The surface this binder covers is a stretch of β-sheet, bordered by loops and a helix, where nonpolar side chains mix with polar and charged ones. It belongs to a DUF1795 domain-containing protein from Inquilinus, and its designed partner is a 92-residue minibinder. Every structure and binding change here is computed, and none is confirmed by measurement.

Target sequence: MAQTSVNRDFSVSVPDDWTDRTMTIFAAPAKAGQAVTPNILVASDRVKPGEDLSAFVSRQVHDLKHRAQDFRLKLQREGVLDGRDCIEIVFRWNSVEQGFLQQRQVYAMIDDARVMTITNTARESEFEVADQTFQRILGTFSWARAAAG

Starting binder: MSDKPKFPLKLKKKDKPMTEADRENLRKALREAHFLSKIFGDSSPILRQAVAMAYILLQQYYGVDMTLAQLRDIIKAAPEGTEVVVEEEPAQ

Predicted starting complex, target first:
């Protein structure tokens, strides 16, 4: 099991209205002919003013429901990710090119303005096995120490 | 087979050979990411994953010196009605 620390090599201050566009991806070893390589994607987004975690997730589900083909929400639940409240959703949709895909998304606030999204994607038919690996990886998750300044 | 104007990604090919299935998977991933980039915003997990699929496949077979976010932005820049394709550059 490996630990990866993104952004531990440097720090920089940017204007408040600039956006961190960093995304971190971990991918399983590729297999020849495999259309969908199992992967875990970590990204952050800003919430709207006054928007809490629940409202942010509701907005995401609403967008998916109205835009993703053959969308089906299979699970939405509250949980805890290394001591912080999180919300998980599991859904599938029909990718035009890839067929039925399924994701588990874990949402948790980084601070009062930013939400972290951790996503595991696989084919719907393969999701149960991929999700077992994802759950083990999430079991190792820890928040970075709070910035002291 | 396709008459669409092409939008090239100019990349150097690695020595690793691609099967026909791998070529089709890459073509599909780029097409999906391009389609979704016209429908979803940058925060969409679906768009992010489509770009990630293309990125993983590109890294396997090509010299990729861009980030995932840069690839997303390049794909978004491709006009509707074009096809995003890899244009292999000669090794130098």

Each variant carries two swaps in the binder and is compared with the reference, the best design so far, beginning with the starting binder.

## Variant 1: positions 31 and 73

Do p.Arg31Glu and p.Asp73Glu leave binding increased, decreased or unchanged?

Result: Decreased, by prediction. Binder Arg31 forms a salt bridge with target Glu97, whereas Glu31 sets one negative charge beside another. Binder position 73 keeps its bridge to target Arg21, although binder Lys76 now sits near that positive charge. Either repulsion could contribute, and the reference stays.

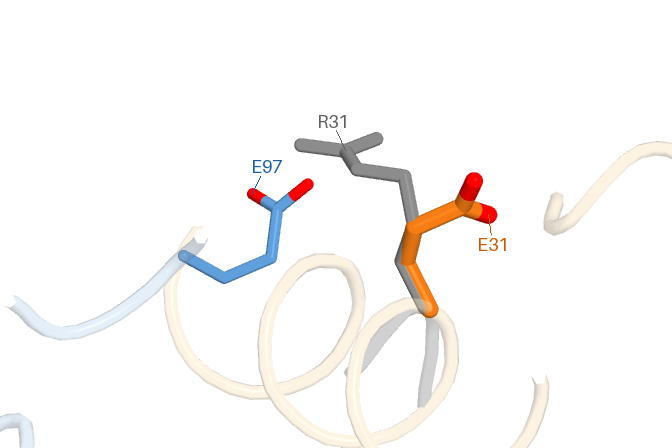
The p.Arg31Glu swap, with the old side chain gray, the new one orange and target Glu97 blue. In every panel, a dashed line is a polar contact in that particular model; the description keeps to bonds found in a majority of the models.

## Variant 2: positions 21 and 28

Which binds more strongly, the reference or the variant with p.Ala21Ser and p.Lys28Arg?

Result: Neither; they are predicted to be equivalent. Binder position 21 only grazes target Gly33 either way. Binder Arg28 rests against target Glu97 more fully than lysine does, but the charge is the same, and neither swap is kept.

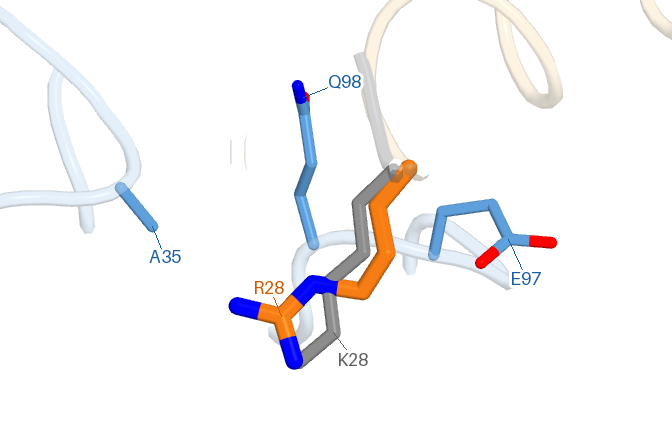
The p.Lys28Arg swap with target Ala35, Glu97 and Gln98.

## Variant 3: positions 31 and 42

Would p.Arg31Tyr with p.Asp42Glu make the binder better?

Result: Probably not; predicted binding looks unchanged. Binder Tyr31 gives up the salt bridge but lies against target Val96 and Glu97, so ring packing may compensate. Binder Glu42 preserves the bridge to target Arg21. The reference stands.

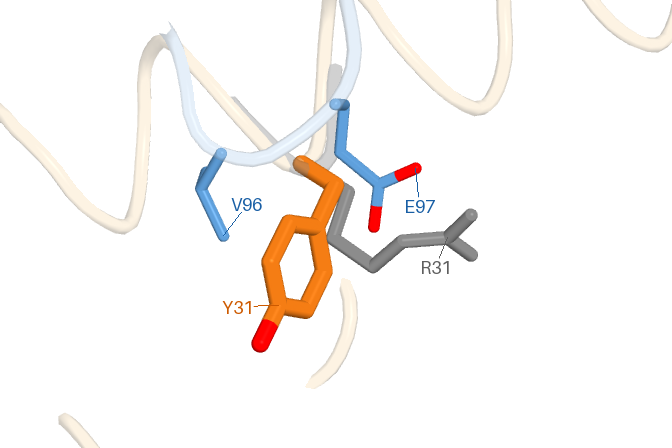
The p.Arg31Tyr swap with target Val96 and Glu97.

## Variant 4: positions 25 and 73

Are p.Asn25Leu and p.Asp73Trp likely to strengthen binding?

Result: No, they are predicted to weaken it, and both are dropped. Binder Leu25 still touches the target loop but cannot make asparagine's hydrogen bond to the backbone of target Gly33. Binder Trp73 loses the salt bridge to target Arg21. Either lost polar contact could be responsible.

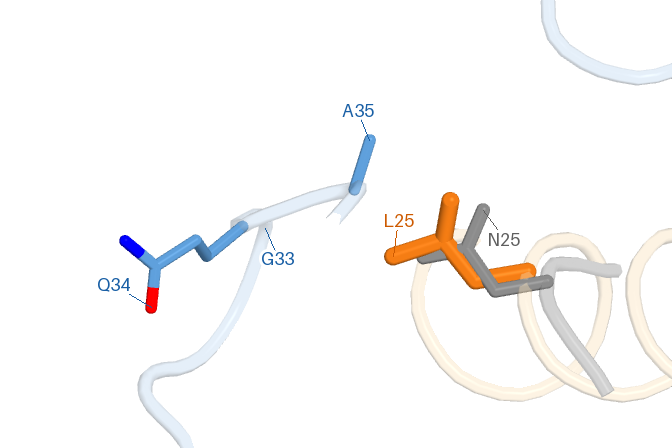
The p.Asn25Leu swap with target Gly33, Gln34 and Ala35.

## Variant 5: positions 25 and 60

Should we worry that p.Asn25Ser and p.Gln60Ser might wreck binding?

Result: No, modelled binding stays about level. The shorter serines largely withdraw from target Ala30, Gly33 and Ala35, and binder Asp22 also loses its hydrogen bond to target Gly33. These contacts seem dispensable here, so the lost Asn25 bond alone is a weak explanation for variant 4. Neither swap is kept.

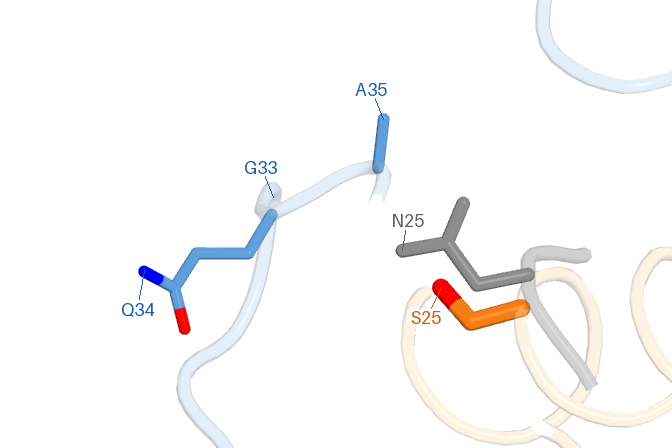
The p.Asn25Ser swap with target Gly33, Gln34 and Ala35.

## Variant 6: positions 40 and 68

Would p.Phe40Trp with p.Leu68Lys make binding weaker or stronger?

Result: Much weaker, by prediction, so the reference stays. In the reference, binder Phe40 lies against target Arg67, and binder Leu68 against target Met23. The variant cannot be placed reliably on the target. A bulkier ring or a charge beside methionine might be at fault, but there are no dependable new contacts to tell us.

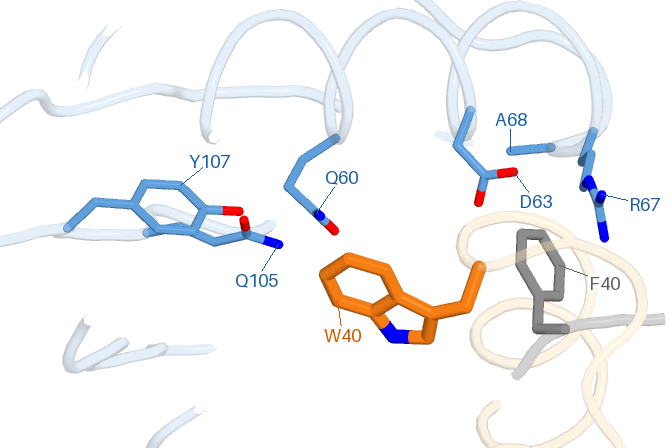
The p.Phe40Trp swap laid onto the reference's pose, with target Asp63, Arg67 and Ala68 among the residues drawn.

## Variant 7: positions 32 and 48

How would you classify binding after p.Glu32Gln and p.Arg48Glu: increased, decreased or unchanged?

Result: Decreased in the prediction, and the pair is discarded. Binder Gln32 loses the hydrogen bond to target Ser95. Binder Arg48 reaches across target Met23, Leu41 and Ala43 and pairs with target Asp45, while Glu48 retains only the methionine contact. We cannot separate the two costs.

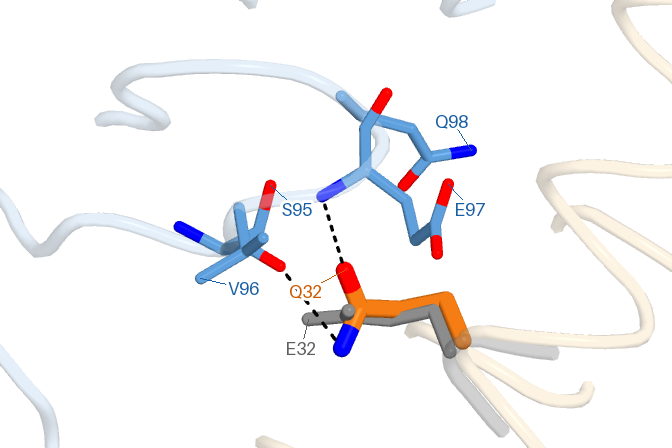
The p.Glu32Gln swap with target Ser95, Val96, Glu97 and Gln98.

## Variant 8: positions 40 and 56

Set p.Phe40Gln with p.Ile56Tyr against the reference: which binds more strongly?

Result: The reference, by a large predicted margin, and it stays. Binder Ile56 nestles among target Ile25, Ala27, Thr37 and Asn39, where tyrosine may be too large. The binder also gives up the ring beside target Arg67. With no trustworthy placement for the variant, both explanations remain guesses.

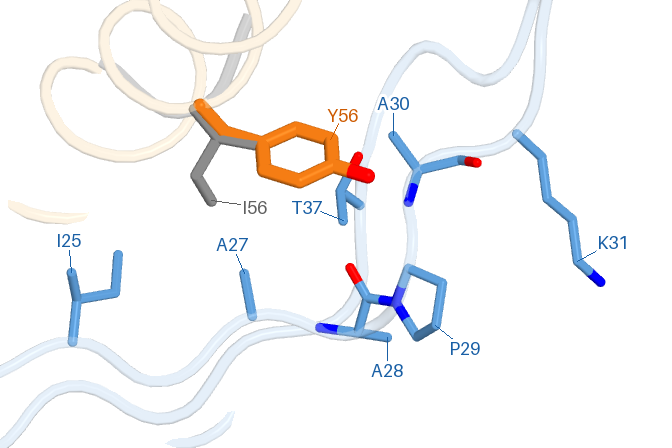
The p.Ile56Tyr swap laid onto the reference's pose, with target residues including Ile25, Ala27 and Thr37.

## Variant 9: positions 48 and 72

Would p.Arg48Asp and p.Arg72Lys improve the binder?

Result: Probably not; computed binding is about the same. Binder Asp48 loses the bridge to target Asp45 and the packing against target Leu41 and Ala43. Meanwhile, binder Lys72 avoids the close approach that arginine makes to the like-charged target Arg21. Relief at one position may offset loss at the other. The reference is unchanged.

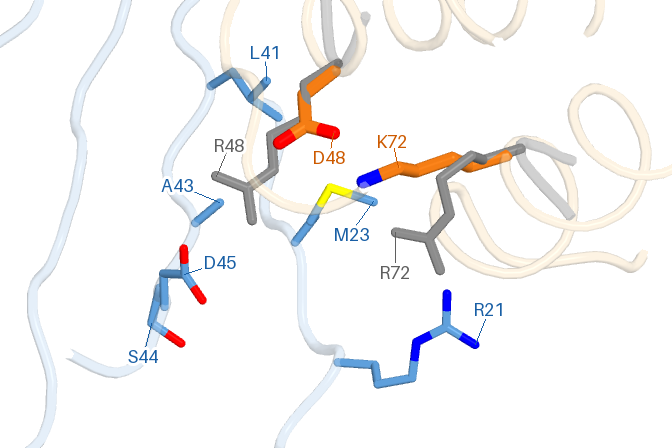
The p.Arg48Asp and p.Arg72Lys swaps with target residues including Arg21, Met23 and Asp45.

## Variant 10: positions 68 and 72

Is p.Leu68Ala with p.Arg72Gln likely to strengthen binding?

Result: Yes, a gain is predicted, and this becomes the reference. Binder Ala68 still touches target Met23, while neutral Gln72 removes the repulsion with target Arg21. Binder Ala52 now meets target Ile25, although binder Asp42 loses its salt bridge. Less bulk and less repulsion may together let the binder settle against the sheet.

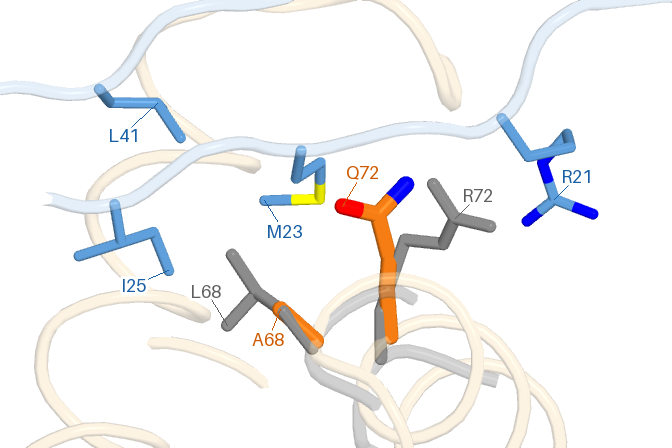
The p.Leu68Ala and p.Arg72Gln swaps with target Arg21, Met23, Ile25 and Leu41.

## Variant 11: positions 25 and 28

Is there reason to fear that p.Asn25Ser and p.Lys28Tyr will spoil binding?

Result: Yes, binding is predicted to worsen greatly, and both are rejected. Binder Ser25 lets go of target Gly33 and Ala35. Binder Tyr28 still touches target Glu97 but lacks a complementary charge. Since Ser25 is tolerated in variant 5, suspicion falls on tyrosine, but the reference has changed, and these contacts hardly explain so large a drop.

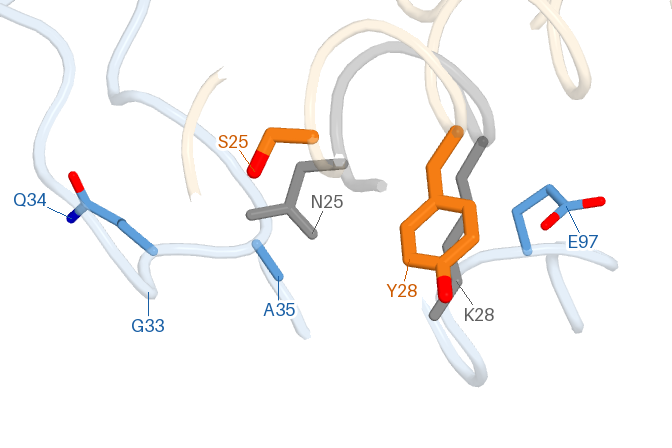
The p.Asn25Ser and p.Lys28Tyr swaps with target Gly33, Gln34, Ala35 and Glu97.

## Variant 12: positions 35 and 57

With p.Phe35Arg and p.Leu57Lys, would binding be weaker or stronger?

Result: Stronger, by prediction, and both swaps join the reference. Binder Leu57 only brushes target Gln34 and Ala35, whereas Lys57 hydrogen-bonds to both backbones, whose carbonyls are natural partners for its amino group. Binder Arg35 keeps the contact with target Val96, and binder Glu32 gains a bond to that valine's backbone. The added bonds plausibly help, though neither swap is tested alone.

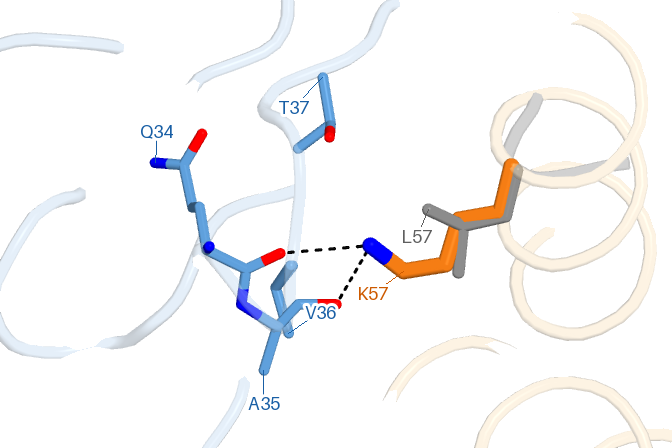
The p.Leu57Lys swap with target Gln34, Ala35, Val36 and Thr37.

## Variant 13: positions 21 and 40

Is binding increased, decreased or unchanged by p.Ala21Glu with p.Phe40Ser?

Result: Increased, as computed, giving a new reference. Binder Glu21 makes fuller contact with target Gly33. Binder Ser40 leaves target Arg67 and Ala68, and binder Ile46 takes up both contacts while leaving target Leu64. Removing the ring may permit this repacking, but other contacts are lost too, and the source of the gain is uncertain.

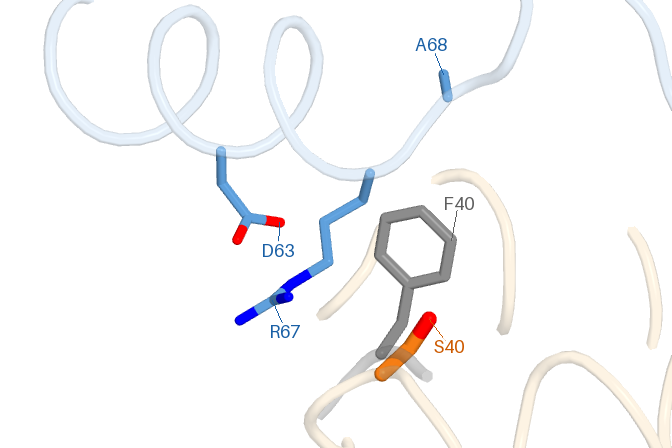
The p.Phe40Ser swap with target Asp63, Arg67 and Ala68.

## Variant 14: positions 32 and 60

Which holds the target more tightly, the reference or the variant with p.Glu32Gln and p.Gln60Met?

Result: The reference is predicted to, and it stays. Binder Gln32 bonds to target Ser95 but loses the backbone bond to target Val96, from which binder Arg35 also withdraws. Binder Met60 keeps the contact with target Ala30. Both variants containing Gln32 fare worse, which suggests, without isolating it, a preference for glutamate.

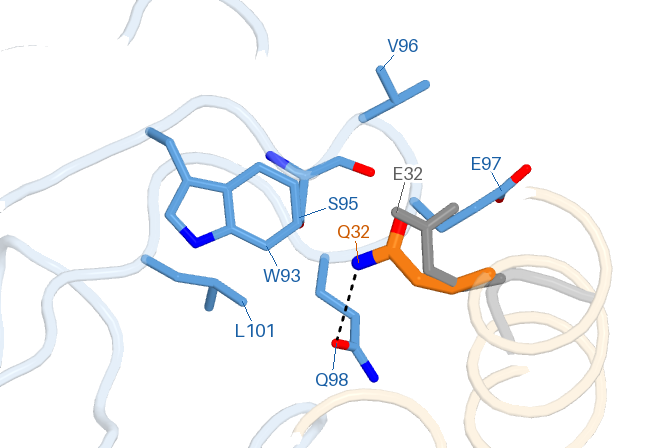
The p.Glu32Gln swap with target residues including Ser95, Val96 and Glu97.

## Variant 15: positions 48 and 49

Would p.Arg48Gly and p.Gln49Glu make a better binder?

Result: Probably not; predicted binding is worse, and neither is kept. Binder Gly48 loses the bridge to target Asp45 and most of arginine's packing, and glycine may also loosen the helix. Binder Glu49 stays against target Thr121 and adds target Gln103, apparently without making up the difference.

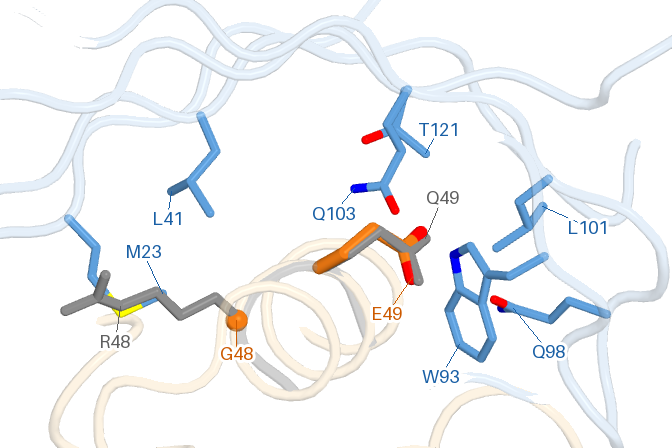
The p.Arg48Gly and p.Gln49Glu swaps with target residues including Met23, Leu41, Gln103 and Thr121.

## What the target asks of a binder

The best design is variant 13, predicted to bind far better than the start. It carries p.Ala21Glu, p.Phe35Arg, p.Phe40Ser, p.Leu57Lys, p.Leu68Ala and p.Arg72Gln.

Final binder: MSDKPKFPLKLKKKDKPMTEEDRENLRKALREAHRLSKISGDSSPILRQAVAMAYIKLQQYYGVDMTAAQLQDIIKAAPEGTEVVVEEEPAQ

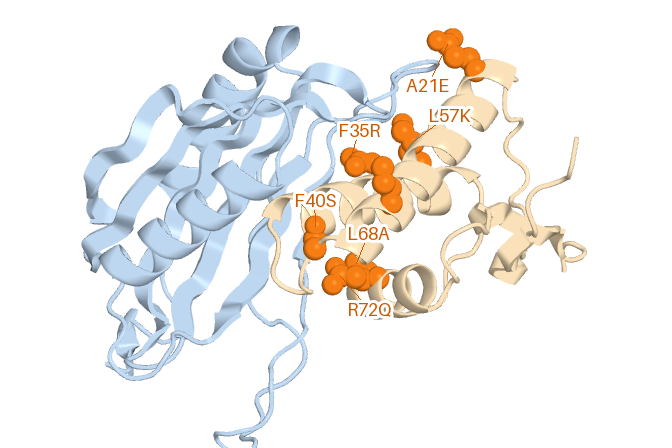
The final complex, with the target pale blue, the binder pale orange and side chains that differ from the start as orange spheres.

The predictions favor a second binder helix that lays aliphatic side chains on the target: Ile46 against target Trp93 and Arg67, Ala52 and Ile56 against target Ile25, and Met53 against target Val36. Binder Arg48 adds packing and a bridge to target Asp45, and no variant replacing it improves, although one breaks even.

Around this core, they favor polar side chains matched to the target's loops. Binder Lys57 donates hydrogen bonds to backbone, binder Glu32 accepts them from target Ser95 and Val96, and binder Arg31 and Asp73 pair with target Glu97 and Arg21, respectively. Small residues at binder positions 40 and 68 and a neutral one at 72 accompany the gains.

They disfavor like charges beside target Glu97 or Arg21, and the largest losses come in variants placing new aromatic rings at binder positions 28, 40 or 56, one of which also puts lysine at 68. Because every swap has a partner, each of these preferences remains an inference.